# Substitutions in a minibinder against a DUF4176 domain-containing protein

## The starting design

The starting design is a 77-residue minibinder that lays its third strand alongside a strand of its target, a DUF4176 domain-containing protein.

Target sequence: MSDTKLLPLGSVIVLKGSTKKMLIIARVIAAPVKGDLYRFDYGACLYPEGMVGDSLIYFNDEDIFKVVQEGYSDDDNELMLDHIASVVSTTDIPKGNVAELNEANELGG

Starting binder sequence: GKRAIIIIEVFRGQKRVTLTIMIWEAPKDSDEPEKLVATMHLIYPRREKRKGIRDGKRVARQFAKKEGPDTEIRLID

Here is the predicted structure of the unmutated complex.
């Protein structure tokens, strides 16, 4: 009900199964997994390296092991979160699973 | 009501192509500029650009139905 908000851009987190810090730089990402689109809560790059090339790592809120630091948030972020909720309720793109995304990337190589 | 324009912009990276879908809105009979009210990013392997554009247009049409029948969809490639 009120227990799931996407983290602000600029948040630093650690994913389950990793020791590396990630910097969240995008929210509401969609990508094909075996030909069908799936959406993910976040896109991130490595912290402190930043964006290297054009690669993003996609994941969902449930894939986060630890929030090292929440990013900056103000009224602009809160307004954008309302818009994100509208986007999610409008699209037919289902939420993806990170394990399935990683498997598809291995196979598609 | 509102008037809206949906812009699909294609960005090419080294390994990926990203289609960013942007929804811009303004009050229907106003001269005020549109404001960006939503973004969504569709990210494909570079070789799948054509599929990405097809999917991006499909998703943009879903948003256009919600925004109203006169909503323009514009592709910037």
């Amino acid at each position: 009900m009120s227990d799931t908000k996407l983290l602000p851009l600029g948040s630093v987190i650690v994913l389950k199964g990793s020791t590396k810090k990630m910097l969240i730089i995008a929210r509401v990402i969609a990508a094909p997994v075996k030909g069908d689109l799936y959406r993910f809560d976040y896109g991130a790059c490595l912290y402190p390296e930043g964006m290297v090339g054009d690669s993003l790592i996609y994941f969902n809120d449930e894939d986060i092991f630890k929030v090292v630091q929440e990013g900056y948030s103000d009224d602009d972020n809160e307004l954008m979160l309302d818009h994100i909720a509208s986007v999610v309720s409008t699209t037919d793109i289902p939420k993806g699973n990170v394990a399935e995304l990683n498997e598809a990337n291995e196979l598609g190589g | 009501g509102k008037r809206a324009i949906i812009i699909i912009e294609v960005f090419r990276g080294q390994k990926r192509v990203t289609l960013t879908i942007m929804i811009w809105e303004a009050p229907k009979d106003s001269d005020e500029p549109e404001k960006l009210v939503a973004t969504m990013h569709l990210i494909y392997p570079r070789r799948e650009k054509r599929k990405g554009i097809r999917d991006g247009k499909r998703v943009a049409r879903q948003f256009a139905k919600k925004e109203g029948p006169d909503t323009e969809i514009r592709l910037i490639d």

Every complex described here is a computed model, and every binding outcome is predicted rather than measured.

On the binder's third strand, H41 and I43 hydrogen-bond to the target backbone, H41 at V28 and both at A30. The binder's helix runs from K51, beside target G35, to F63 and K66, which rest against the target helix carrying V87 and T90. Binder residues 14 to 16 make backbone hydrogen bonds to target D54.

Each step modifies the template, meaning the best design so far.

## Step 1: I43V

Binder I43 lies against target I29 and Y58, and valine shortens it by one carbon. The predicted effect of I43V on binding is roughly null, so the template stays.

V43 keeps the backbone bond to target A30 and the contact with Y58 but no longer reaches I29. A smaller branched hydrophobic residue appears sufficient.

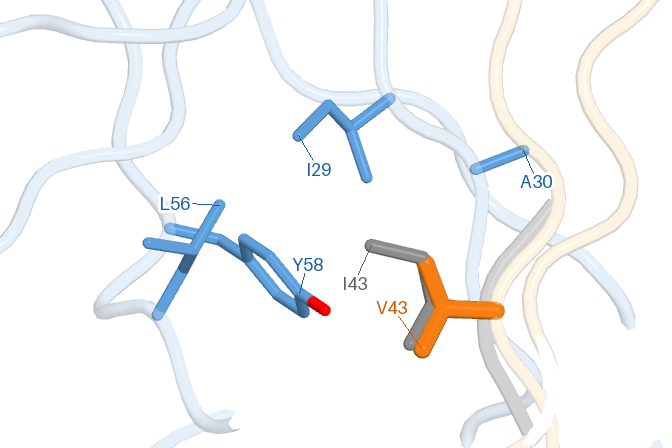
I43V beside target I29, A30, L56 and Y58, with the old side chain gray, the new one orange and target residues blue. Dashes in these pictures mark polar contacts in a single prediction; the discussion ignores those that don't recur across predictions.

## Step 2: L42R+I43T

Binder L42 touches target L37, and its neighbor I43 covers target I29 and Y58. If L42R+I43T is made, binding is likely to be poorer, and the pair is not kept.

The variant has no reliable modeled placement. Adding a charge and a hydroxyl to a hydrophobic contact plausibly hurts, though their effects cannot be separated here.

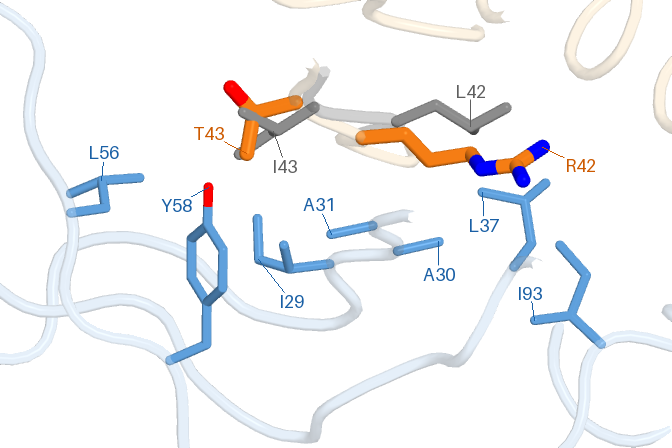
L42R+I43T overlaid on the template's pose, near target I29, A30, L37 and Y58.

## Step 3: V59K

V59, on the binder's helix, rests against target I93. Variant V59K is predicted to be affinity-lowering, so valine remains.

The model cannot place this binder with confidence. Lysine is long and charged, and probably suits the nonpolar surface of an isoleucine poorly.

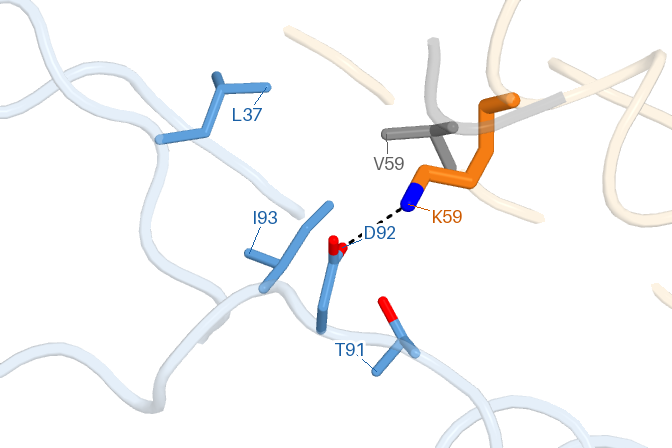
V59K with target L37, T91, D92 and I93.

## Step 4: M40D+V59A

Binder M40 contacts target V28 and I93, and binder V59 also meets I93. The M40D+V59A variant is predicted to bind the target worse and is set aside.

No dependable complex emerges. Aspartate brings charge to a hydrophobic cluster while alanine removes bulk from it, and either could be responsible.

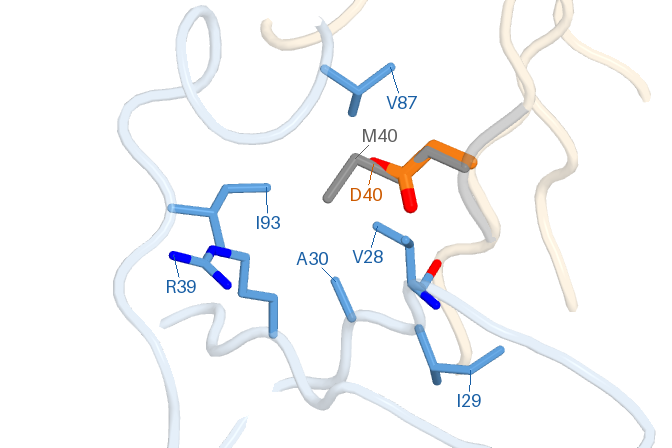
M40D overlaid on the template's pose, near target V28, I29, V87 and I93.

## Step 5: R16L+I43G

Binder R16 lies against target D54 and bonds to it through the backbone, while I43 meets target I29 and Y58. The computed effect of R16L+I43G on binding is unfavorable, leaving the template unchanged.

The binder's position becomes uncertain. Glycine removes a packing side chain and tends to loosen strands, and leucine removes a positive charge beside an aspartate. Both may contribute.

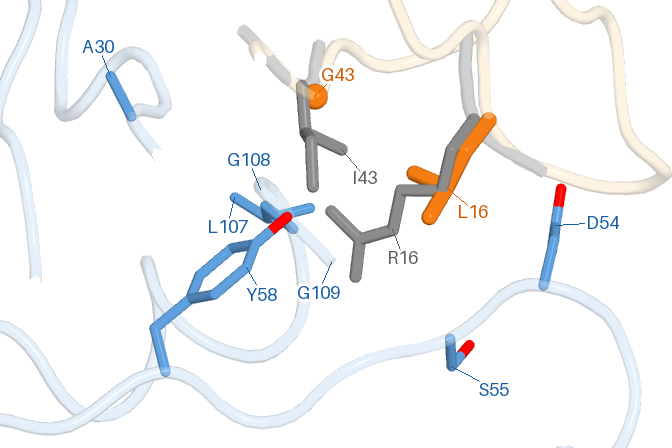
R16L+I43G with target A30, D54, S55 and Y58.

## Step 6: R16K+Q62M

Binder R16 contacts target D54, and Q62 hydrogen-bonds to target D92. With R16K+Q62M, binding is expected to be comparable, and the template stays.

K16 reproduces arginine's contacts, as suits an exchange that preserves charge. M62 gives up the hydrogen bond and leans on target T91, which may offset the loss.

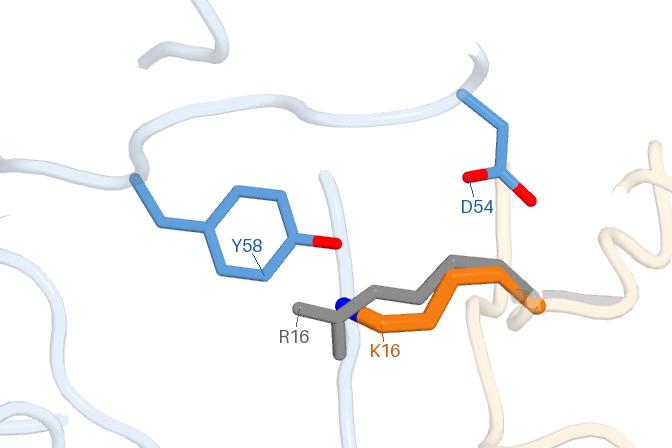
R16K beside target D54 and Y58.

## Step 7: A38P

A38, in the binder's third strand, only grazes target H83 and V87. Variant A38P is modeled as affinity-preserving and is not carried forward.

P38 brushes target M80. Binder T39 gains contact with target V87, while binder V37 loses its backbone bond to target H83. Proline often disrupts strands, but here the small changes seem to balance.

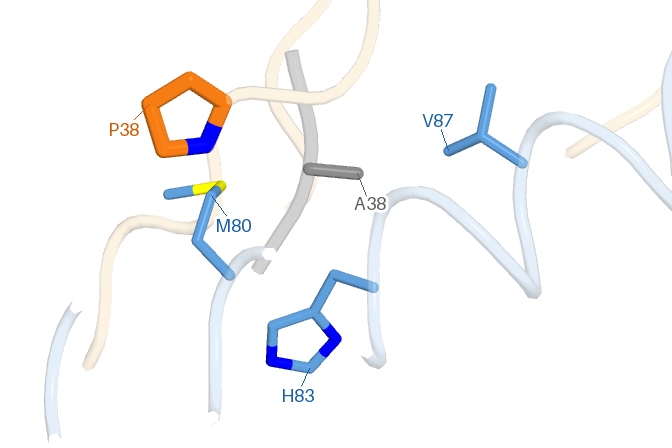
A38P with target M80, H83 and V87.

## Step 8: V37L+K66A

Binder V37 touches target H83 and makes a backbone hydrogen bond to it. Binder K66 hydrogen-bonds to target S86 and T90 and lies against the latter. The V37L+K66A variant is predicted to bind far better and becomes the template.

Binder L37 still meets target H83, and A66 still meets target T90. Binder I23, L36 and A38 gain contacts with target V87, M80 and H83, respectively, while F63 leaves target T90. Broader packing along the target helix may outweigh the lost hydrogen bonds, but neither substitution can be credited alone.

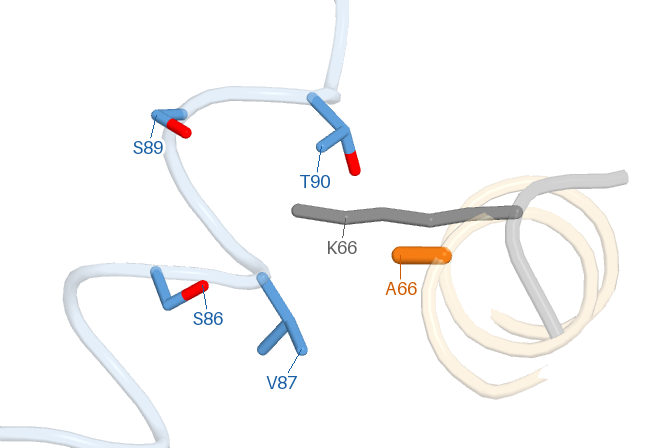
K66A with target S86, V87, S89 and T90.

## Step 9: L37H

The binder's new L37 sits against target H83. The predicted effect of L37H on binding is strongly unfavorable, so leucine is retained.

H37 still touches target H83, but binder I23, A38 and Q62 lose their packing with target V87, I84 and T91. Binder M40 gains target I93, and F63 regains target T90. The more polar ring may change how the binder seats along the target helix.

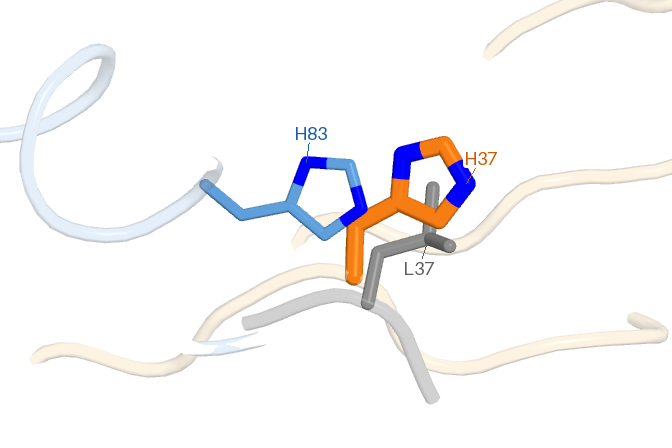
Binder L37H beside target H83.

## Step 10: R16K+P45V

Binder R16 engages target D54, and P45, late in the third strand, lightly brushes target P32. If R16K+P45V is made, binding is likely to be better, and both substitutions enter the template.

K16 keeps the same contacts and V45 makes no consistent one, so the contacts do not explain the gain. Valine may favor the strand conformation, but its effect is not isolated.

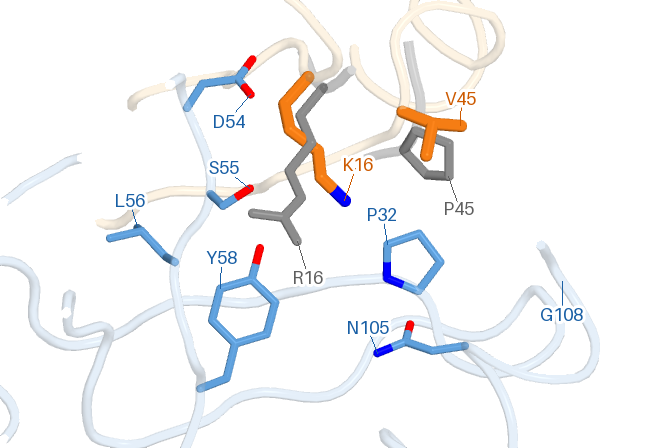
R16K+P45V with target P32, D54, S55 and Y58.

## Step 11: H41F+E67Y

Binder H41 pairs with the backbone of target V28 and A30, and in this template E67 hydrogen-bonds to target H83. Variant H41F+E67Y is computed to be affinity-lowering and is dropped.

F41 keeps the pairing and touches target A26 and I29, while Y67 trades its hydrogen bond for contact with target V87. On the binder's helix, Q62 loses its bond to the target D92 backbone, and F63 and A66 lose target V88 and T90. The added aromatic packing apparently does not cover these losses.

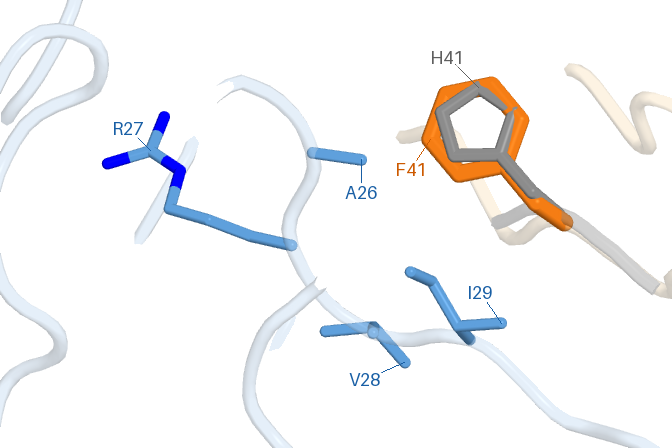
H41F with target A26, R27, V28 and I29.

## Step 12: Q14M+E48G

Both positions lie in binder loops: Q14 makes a backbone bond to target D54, and E48 skims target P32. The Q14M+E48G variant is predicted to bind far worse, and the template stands.

No trustworthy placement results, and the old contacts do not readily explain so large a drop. Altered loop conformations are one possibility.

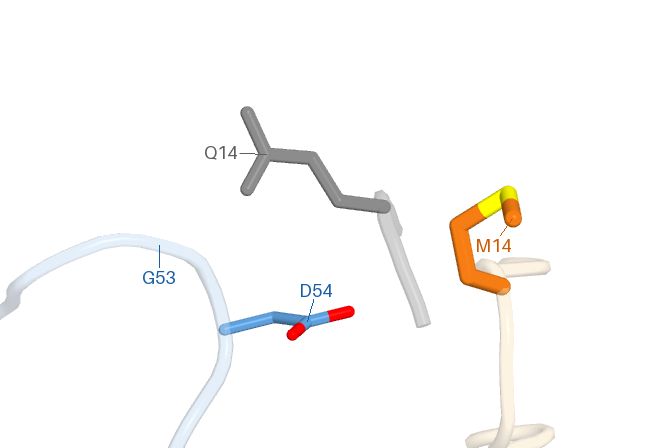
Q14M overlaid on the template's pose, beside target G53 and D54.

## Step 13: L42R

In the current template, binder L42 makes only glancing contact with target A30 and L37. The modeled effect of L42R on binding is strongly unfavorable, so leucine stays.

The complex again cannot be modeled reliably. Arginine is damaging by itself here, suggesting that it contributed in step 2. Even a lightly touching position may be unable to hold a large charged group beside nonpolar residues.

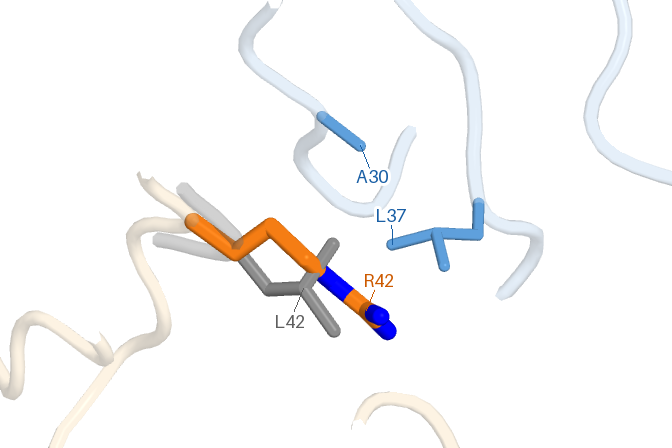
L42R overlaid on the template's pose, beside target A30 and L37.

## Step 14: Q62M+F63L

Binder Q62 touches target T91 and hydrogen-bonds to both backbone and side chain of target D92. Binder F63 covers target V87, V88 and T91. With Q62M+F63L, binding is expected to be poorer, and neither is kept.

M62 retains only target T91, while L63 meets target V87, T90 and T91. Binder R58 loses its salt bridge to target D92, and I23 and A38 lose target V87 and I84. Since Q62M is tolerated in step 6, the lost ring is a suspect, although the template and partner substitution differ.

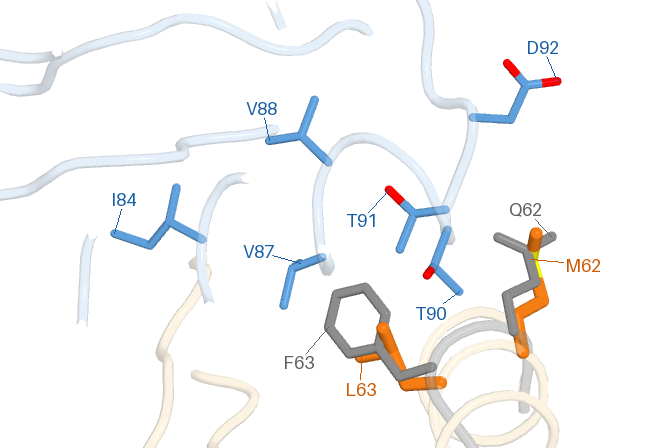
Q62M+F63L with target I84, V87, V88, T90, T91 and D92.

## Step 15: K51I

Binder K51 lies against target P32 and hydrogen-bonds to the backbone of target G35. Variant K51I is predicted to be affinity-preserving, and the template keeps lysine.

I51 has no lasting target contact. Binder V59 also loses target I93, and Q62 its bond to the target D92 backbone. The contacts do not explain why these losses cost so little.

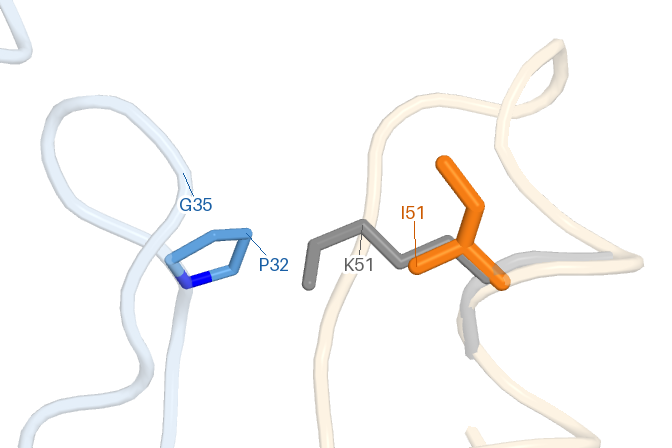
K51I beside target P32 and G35.

## Step 16: E48A+E67M

Binder E48 just reaches target P32, and E67 hydrogen-bonds to target H83. The E48A+E67M variant is computed to bind far worse and is set aside.

Neither new residue holds a target contact. Binder V59 loses target I93, and Q62 loses target T91 and the D92 backbone. Both variants that replace E67 fare worse, as do both that replace E48, so either glutamate may matter. Neither is tested alone.

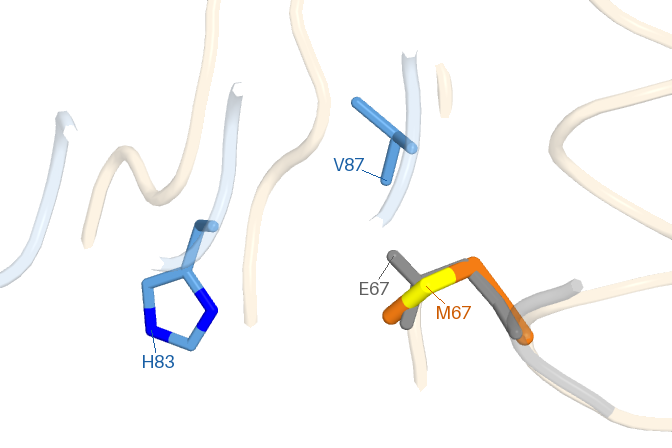
E67M beside target H83 and V87.

## Step 17: K51R

Binder K51, still touching target P32 and bonded to the G35 backbone, now becomes arginine. The predicted effect of K51R on binding is favorable, and it joins the template.

R51 keeps both interactions, while binder V59 and F63 lose target I93 and V88. The contacts alone do not account for the gain. Arginine's broad guanidinium group may make more of this site than lysine, whose contacts seem dispensable in step 15.

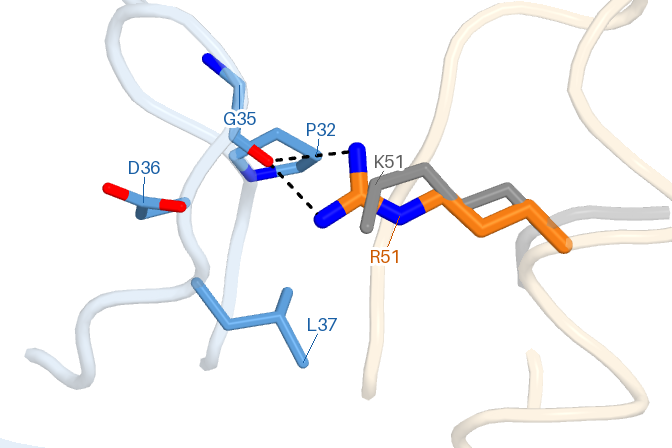
K51R with target P32, G35, D36 and L37.

## Step 18: T39L

T39, in the binder's third strand, makes marginal contact with target V28, M80 and I84. If T39L is made, binding is likely to be far poorer, so threonine remains.

The model finds no convincing arrangement. Leucine might seem suited to these hydrophobic neighbors, but it may be too bulky for the space or support the strand less well than beta-branched threonine.

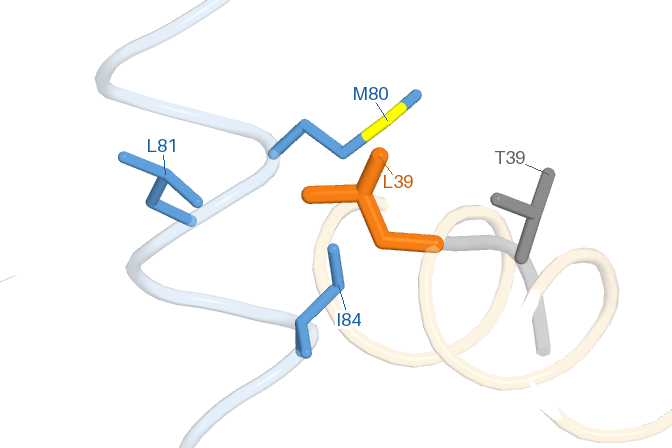
T39L overlaid on the template's pose, near target M80, L81 and I84.

## The final design: R16K+V37L+P45V+K51R+K66A

The best design is the template from step 17. Its interface is modeled with confidence, and it is predicted to bind far better than the start.

Final binder sequence: GKRAIIIIEVFRGQKKVTLTIMIWEAPKDSDEPEKLLATMHLIYVRREKRRGIRDGKRVARQFAKAEGPDTEIRLID

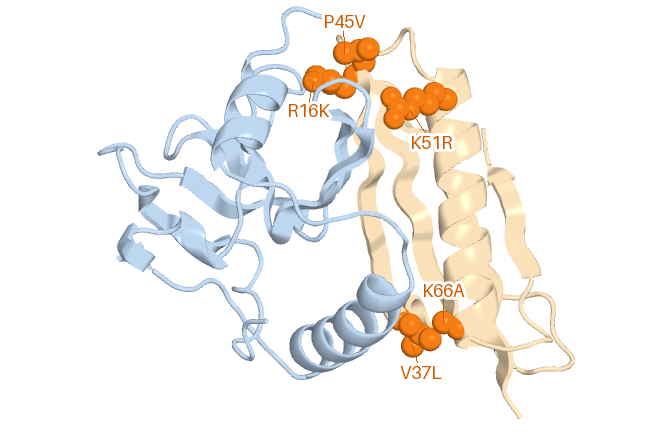
The whole final complex, with the target pale blue, the binder pale orange and side chains that differ from the start as orange spheres.

## What this target wants from a binder

The predictions favor a strand paired with target V28 and A30 through binder positions 41 and 43. Hydrophobic side chains accompany it: methionine at 40, leucine at 42, and isoleucine or valine at 43. Binder residues 14 to 16 hold target D54 through their backbone, with lysine or arginine at 16. At binder position 51, arginine is preferred for reaching target P32 and G35.

Along the target helix, the favored binder uses L36, L37, A38 and F63 for packing, with alanine at 66. Polar contacts border this surface: binder R58 and Q62 engage target D92, and E67 engages target H83. Leucine is clearly preferred to histidine at binder position 37, whereas support for M40, V45, F63, A66 and E67 comes only from paired substitutions.

The predictions argue against positive charge at binder positions 42 and 59 and against leucine at 39. Less directly, they discourage aspartate at 40, glycine at 43 and changes to the loop residues Q14 and E48. As positions 39 and 42 show, a residue that scarcely touches the target is not necessarily free to change.